# Side-chain replacements in a minibinder against a DUF7674 family protein

The starting design is a helical minibinder of 92 residues that lays its second and third helices across a largely helical surface of the target, a DUF7674 family protein from Enterobacterales.

Target sequence: MLSDDFLMRQSLLFSLVGKALVNQLASLNHSEKSALFQHIETGMRSDNDELATAVATGLVESLVTASDENESVWKEIEAYLHVESKKHALAWKNFGQ

Starting design: MKKKKIEELINALEIDIKQLALSNVDDDEELPMKIATFFLIVDIVKVLQKSRDDDDDDDDDDDVLDEVLKALKKFKKDIIYLKKILRKKKKQ

The predicted pose of the binder on its target:
Amino acid sequence: MLSDDFLMRQSLLFSLVGKALVNQLASLNHSEKSALFQHIETGMRSDNDELATAVATGLVESLVTASDENESVWKEIEAYLHVESKKHALAWKNFGQ
Amino acid sequence: MKKKKIEELINALEIDIKQLALSNVDDDEELPMKIATFFLIVDIVKVLQKSRDDDDDDDDDDDVLDEVLKALKKFKKDIIYLKKILRKKKKQ
Repeated sequence: MLSDDFLMRQSLLFSLVGKALVNQLASLNHSEKSALFQHIETGMRSDNDELATAVATGLVESLVTASDENESVWKEIEAYLHVESKKHALAWKNFGQ
Repeated sequence: MKKKKIEELINALEIDIKQLALSNVDDDEELPMKIATFFLIVDIVKVLQKSRDDDDDDDDDDDVLDEVLKALKKFKKDIIYLKKILRKKKKQ
């Protein structure tokens, strides 16, 4: 029913959100980081399969990709990731070796 | 883009989608899913824009949050288009 373009724009939007998060990570305080990563986990746990998949493959994977060049940034992200988002991020990171 | 301008843009986008949700016809699963997606992203973007330094007058085009806002605007248009398609199907 919906075009592939609609689904692709949704995925790209989540990817951009992940990039923006990593770009601003150093300027966020603990409360802000905690709130952001709770929102991400809420999306990962959604009963809406389309939303959960878009968060996983768009947002969470972009966090891994955007932090590839900076181990300290990745370690901070890993520390804030909740259960389902952390599982996916680590699986994605290990898949790319 | 300045923090206040970003806030105004986010609020305008949110109002449009809230009006669309309130004037909604009977639910198709796709429309509520897209609306939920929109508000999740708005929640995240609101946190990111609050941490933004409003004194940064740097004109470099490296602001990823601006790219997110442009993409969110397009996503809103997609949701509006989806509702129009669903209304046409209901009238048949």

Binder helix 2 sets T37, L40, I41, I44 and L48 along a hydrophobic strip that includes target F14, V17 and L36. Polar contacts flank it, from binder K34 to target Q10 and E50, and from binder S51 to target Q24. Helix 3 covers target F6, L13 and L16, while its D78 forms a salt bridge with target R9.

All structures and binding outcomes here come from computation, not measurement. Each round makes replacements in the parent, the best binder so far.

## Round 1

I41A, S51K and F75V are predicted to destabilize the complex greatly, and the variant cannot be placed reliably. In the parent, I41 and F75 share target L13 and reach F14 and F6, respectively, while S51 hydrogen-bonds to target Q24. Shrinking two hydrophobic side chains at once may leave the interface underpacked.

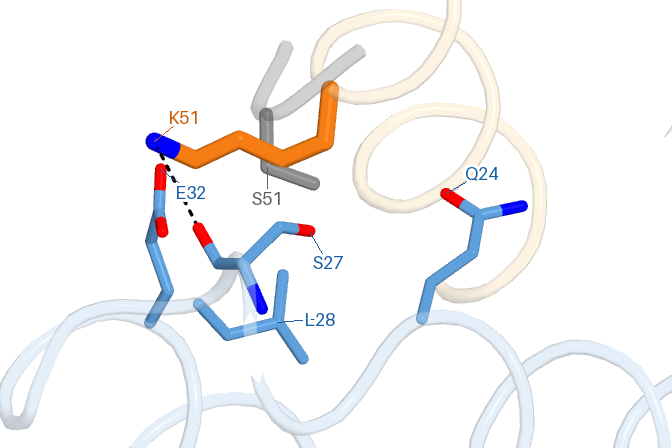
Binder S51K, with the old side chain in gray and the new in orange, beside target Q24, S27, L28 and E32 in blue. In every panel, a dashed line is a polar contact in that particular model; the description keeps to bonds found in a majority of the models.

## Round 2

With E30D, L48Q and F75L, the modelled interface deteriorates sharply. No dependable pose emerges. The parent's L48 nestles among target A20, L21, L28 and L36, a nonpolar pocket that probably suits glutamine poorly. The other replacements, beside target L2 and F6, may also contribute.

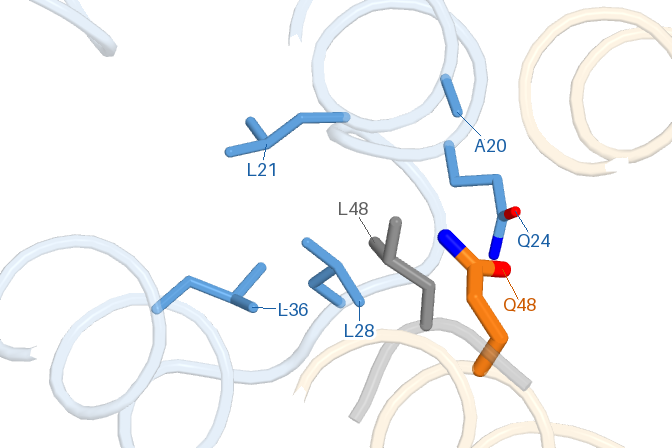
L48Q laid onto the parent's pose, among target A20, L21, Q24, L28 and L36.

## Round 3

The variant carrying I41L, L48Y, V68L and D78T is predicted to bind far worse. Its placement is uncertain, so only the old contacts offer clues. Tyrosine may crowd the pocket at target L21 and L36, threonine cannot keep the salt bridge to target R9, and the two leucines reshape side chains facing target L13, F14, L16 and V17.

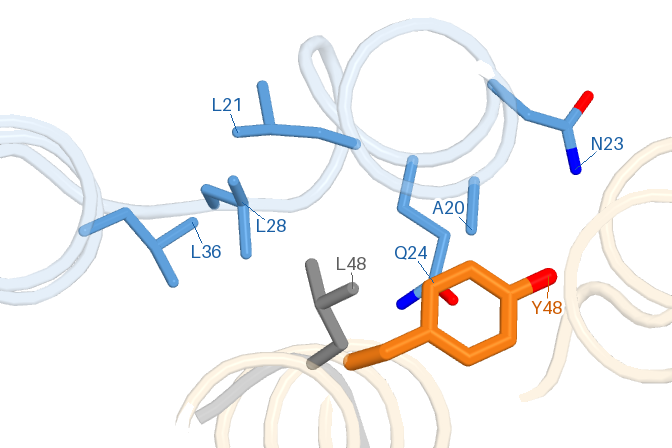
L48Y superimposed on the parent's pose, near target A20, L21, Q24 and L36.

## Round 4

S51Y, V64A, L72Y and D78W together are predicted to destabilize the complex severely, leaving no well-defined arrangement. Three large aromatics replace smaller residues that meet target Q24, L13 and R9, while alanine offers less surface to target K19 and A20. Crowding and the loss of a charge pair are plausible causes.

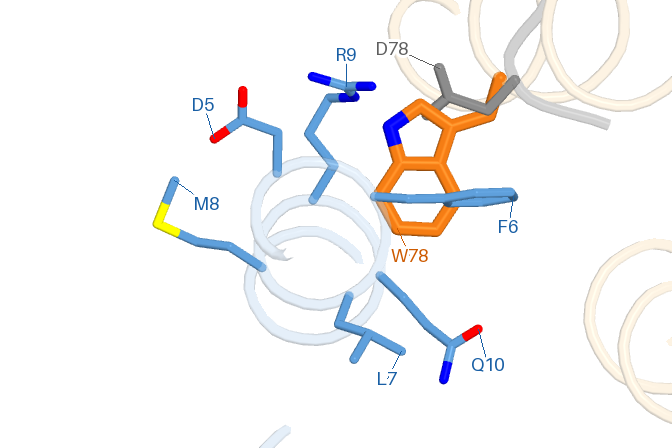
D78W laid onto the parent's pose, near target F6, R9 and Q10.

## Round 5

After A71L, L72Y, D78E and K89R, all in helix 3, the modelled interface deteriorates. The binder shifts and none of the new residues holds a steady contact, so the old links from positions 72, 78 and 89 to target L13, F6, R9 and M1 disappear. Even glutamate, which keeps the charge, does not retain the salt bridge. Binder K34 also loses its polar partners.

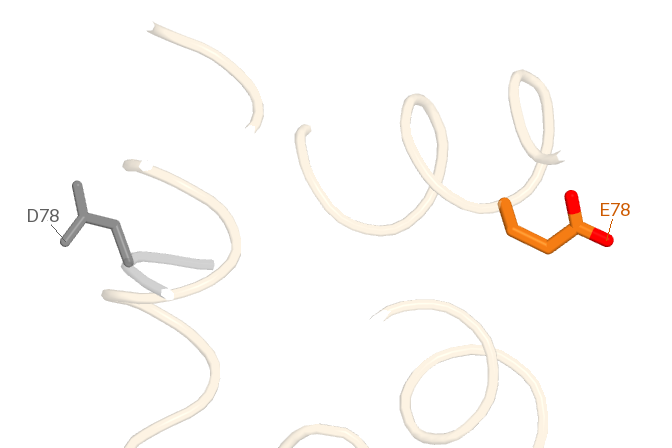
D78E, with the parent laid onto the new pose and no target residue close enough to draw.

## Round 6

E8K, E30D and S51K give a binder predicted to bind worse. K51 trades the hydrogen bond with target Q24 for one to the S27 backbone, packing against L28 and a salt bridge with E32. However, the shorter D30 leaves target L2, binder K34 loses its polar contacts, and T37 leaves target L51. Position 8, in helix 1, stays off the interface. The losses apparently outweigh the local gain.

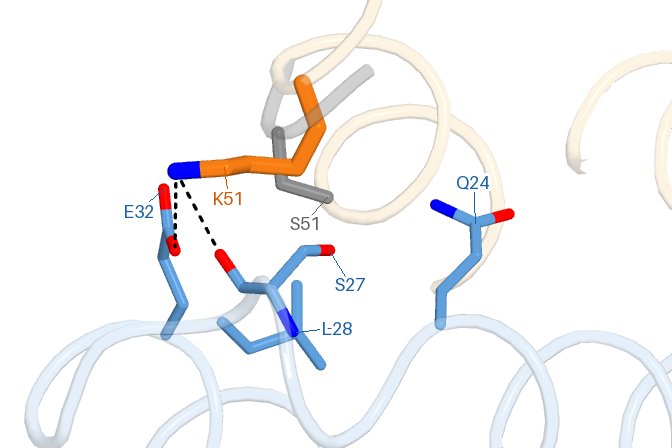
S51K beside target Q24, S27, L28 and E32.

## Round 7

Combining M33P, D78I, L82W and K89M is predicted to destabilize the complex greatly, and no reliable pose results. Proline may disturb helix 2 where M33 rests against target N48. Along helix 3, isoleucine removes the charge facing target R9, tryptophan adds bulk where L82 meets target L2 and F6, and methionine replaces the lysine beside target M1.

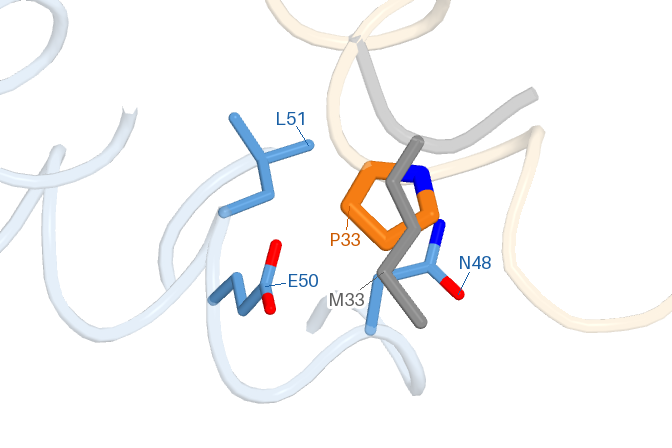
M33P near target N48, E50 and L51.

## Round 8

With S51R, V64I, A71Y and I79F, the design is predicted to bind much worse. R51 moves from target Q24 to S27 and L28, I64 keeps valine's partners, and Y71 gains target R9, L12 and L16, while F79 finds no lasting contact. Binder K34 again loses its polar partners and T37 leaves target L51. This mixture does not readily explain so large a decline.

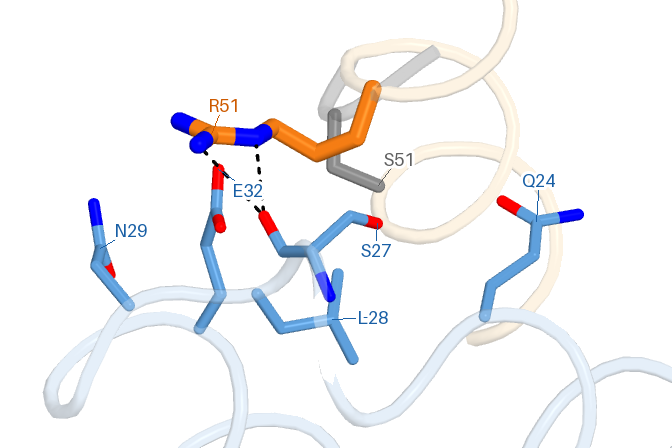
S51R beside target Q24, S27, L28, N29 and E32.

## Round 9

With K34M, I44M, D61V and V68I, the modelled interface improves, and this variant becomes the parent. M44 keeps target V17, L36 and H39 and also reaches L59, suggesting that a longer, flexible side chain fits deeper into this pocket. M34 gives up lysine's polar contacts and lies against target L2 and F6, so those contacts appear dispensable here. V61 gains target Q24, and I68 retains target L16 and V17. No single replacement can be credited.

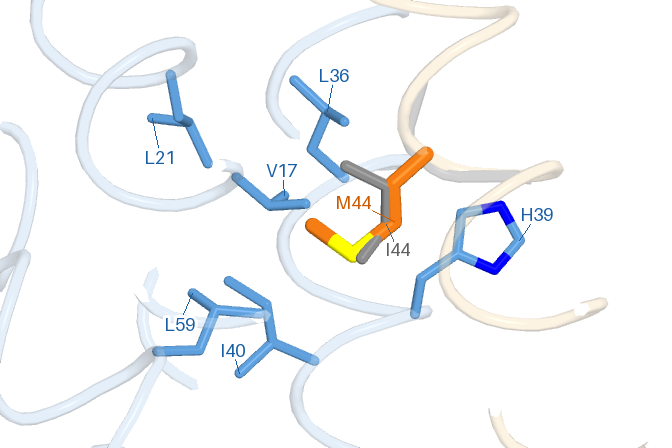
I44M among target V17, L36, H39 and L59.

## Round 10

E30Y, D43M and L72T are predicted to destabilize the complex strongly, and the binder's position becomes uncertain. In the parent, E30 hydrogen-bonds to the backbone of target M1, D43 lies against target H39, and L72 covers target L13. A small, polar threonine may cover that leucine poorly, although the three effects cannot be separated.

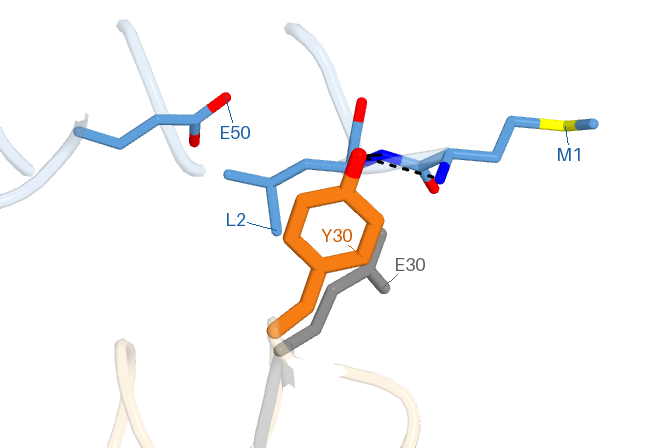
E30Y near target M1, L2 and E50.

## Round 11

V64Q, I68E and I85W leave predicted binding about the same, and the parent is kept. Q64 holds target A20 but loses K19, E68 only grazes target L16 and A20, and W85 makes no steady contact. New packing by binder T37 and F38 against target F6 may compensate. This part of helix 3 seems to tolerate polar side chains.

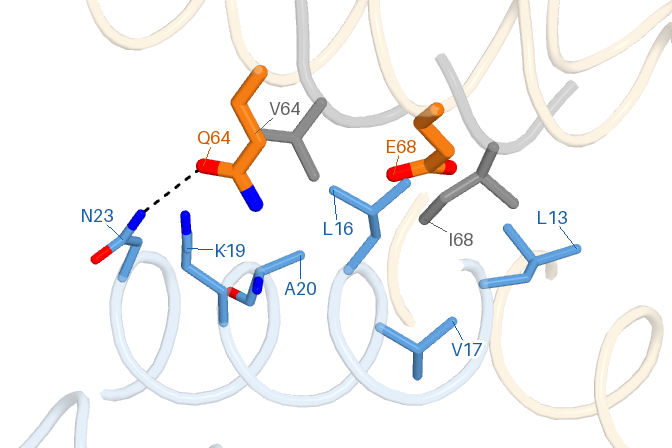
V64Q and I68E near target L16, V17, K19 and A20.

## Round 12

On introducing A36L, V47A, L48K and E67I, the modelled interface deteriorates greatly, with no trustworthy pose. Lysine would bring a charge into the nonpolar site at target A20 and L36, while alanine trims the neighboring contact with target E32 and L36. Both could be costly. Binder positions 36 and 67 have more limited contacts in the parent, with target L51 and L16.

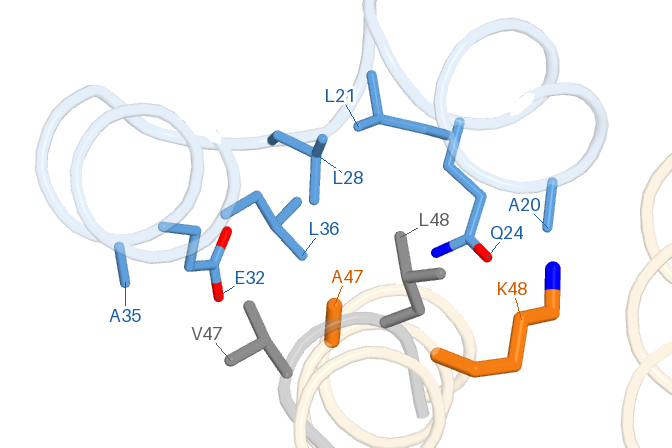
L48K and V47A laid onto the parent's pose, near target A20, Q24, E32 and L36.

## Round 13

A binder with M44Y, E67Q and I68P is predicted to bind far worse and cannot be positioned with confidence. Tyrosine would force a rigid ring and a hydroxyl into methionine's hydrophobic pocket. Proline, lacking a backbone amide hydrogen, probably disrupts helix 3 where E67 and I68 meet target L16.

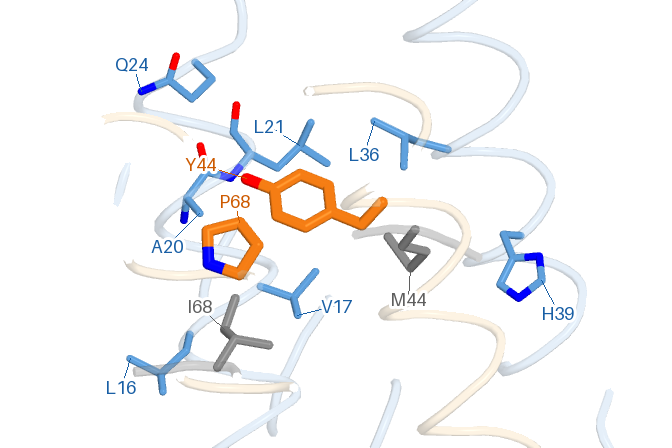
M44Y and I68P near target L16, V17, L36 and H39.

## Round 14

T37A, M44F and E67K are predicted to destabilize the complex greatly. F44 adds target L21 and I40 to methionine's partners, but binder L48 loses target L36, perhaps displaced by the ring. A37 forfeits the hydrogen bond to target Q10, K67 nearly leaves target L16, and binder E30 approaches the like-charged target E50. Extra contacts in one pocket need not help the whole interface.

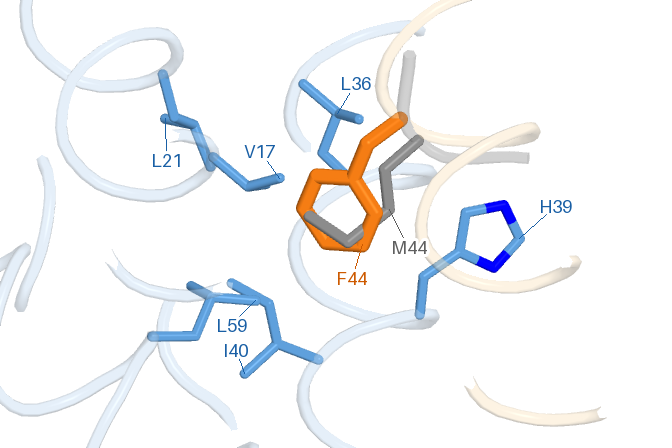
M44F among target V17, L21, L36, H39, I40 and L59.

## Round 15

With E30I, S51L and D78L, the modelled interface deteriorates sharply. I30 still touches target L2 and L51 meets target S27 and L28, but the hydrogen bonds to target M1 and Q24 and the salt bridge to R9 are gone. Binder helix 1 now contacts the target, suggesting a rearrangement. Nonpolar surface seems a poor substitute for these polar contacts taken together.

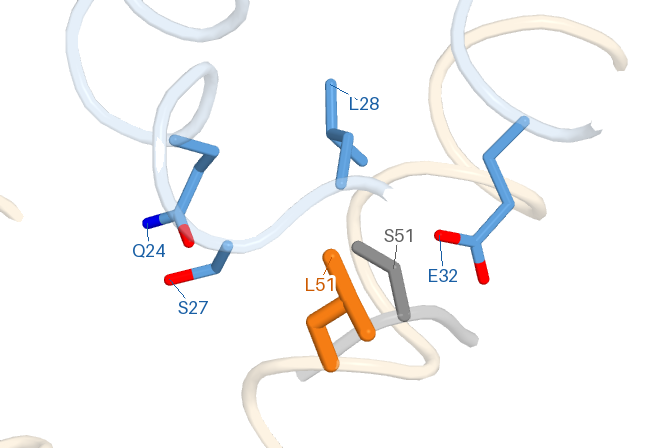
S51L beside target Q24, S27, L28 and E32.

## Round 16

E30F, P32I and F75V are predicted to stabilize the complex and are carried forward. F30 moves from target M1 and L2 to S3 and F6, where an aromatic pairing may help. V75 keeps target F6 and adds R9, which binder K74 now also touches. I32 has no steady target contact, though removing proline may firm up helix 2. F75V also appears in round 1, so its outcome there cannot be read apart from the accompanying replacements.

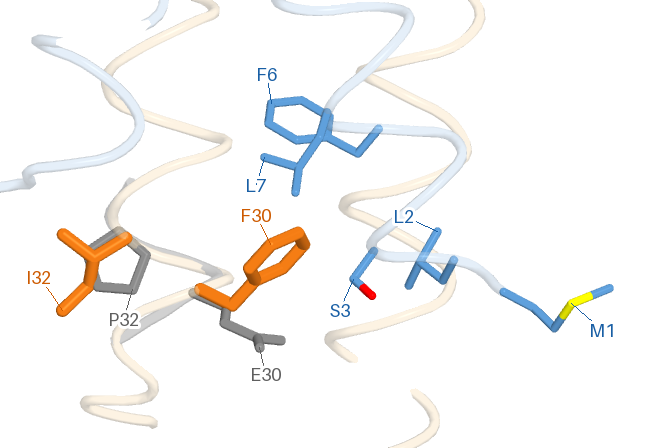
E30F and P32I near target M1, L2, S3 and F6.

## Round 17

Under V47I, S51K and D53S, the modelled interface is about as favorable as before, so the parent stays. I47 adds target A35 to E32 and L36, while K51 exchanges the hydrogen bond with target Q24 for packing against L28. Binder loop position 53 remains off the interface. The gain and loss may cancel.

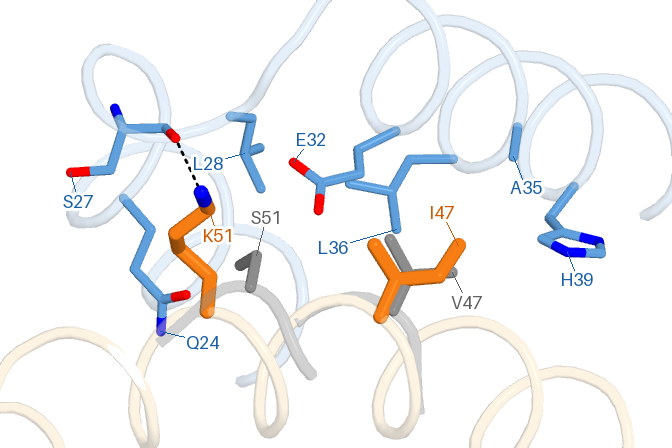
V47I and S51K near target Q24, L28, E32, A35 and L36.

## Round 18

The variant with A36T, L48W and R52S is predicted to bind much worse and has no settled pose. The parent's A36 and R52 only brush the target, whereas L48 sits among target A20, L21, Q24 and L36. Tryptophan is plausibly too large for that site.

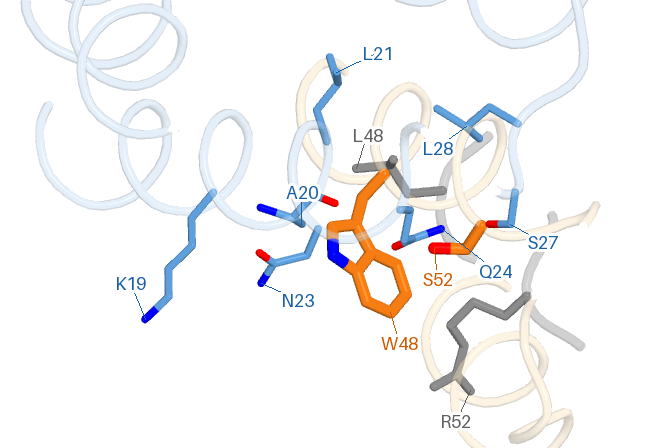
L48W and R52S laid onto the parent's pose, near target A20, L21, Q24 and L28.

## The resulting design and what the target favors

The best design overall is that of round 16. It carries E30F, P32I, K34M, I44M, D61V, V68I and F75V, has a confidently modelled interface, and is predicted to bind better than the starting design.

Final sequence: MKKKKIEELINALEIDIKQLALSNVDDDEFLIMMIATFFLIVDMVKVLQKSRDDDDDDDDVDDVLDEILKALKKVKKDIIYLKKILRKKKKQ

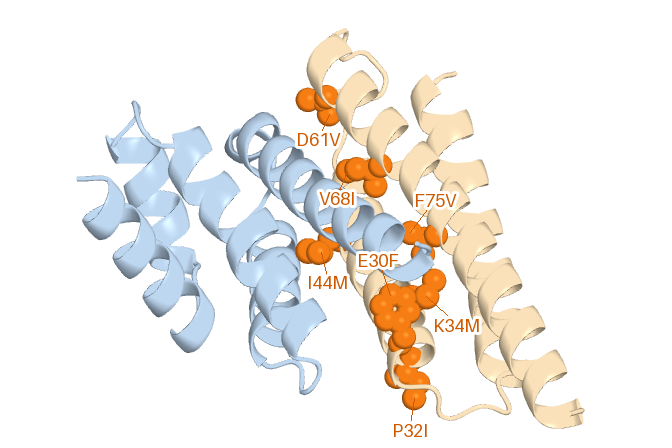
The final complex, with the target in pale blue, the binder in pale orange and side chains that differ from the start as orange spheres.

Because replacements always come in groups, preferences at single positions are inferences. The predictions favor a hydrophobic face on binder helix 2: L40 and I41 over target F14, a flexible methionine at 44 reaching target L59, and leucine at 48 beside target A20, L21 and L36. They also favor surrounding target F6 with nonpolar side chains, here F30, M33, M34 and V75, and keeping binder L72 on target L13. The favored polar links join binder T37 to target Q10, S51 to target Q24, and D78 to target R9, although lysine can be tolerated at 51.

Binder positions 47, 64 and 68 allow some variation. The predictions argue against polar, charged or aromatic residues at 48, aromatic rings at 44, new prolines in the contacting helices, and giving up I41, L72 or D78. Overall, they favor side chains that fit each hydrophobic site over those that merely add bulk.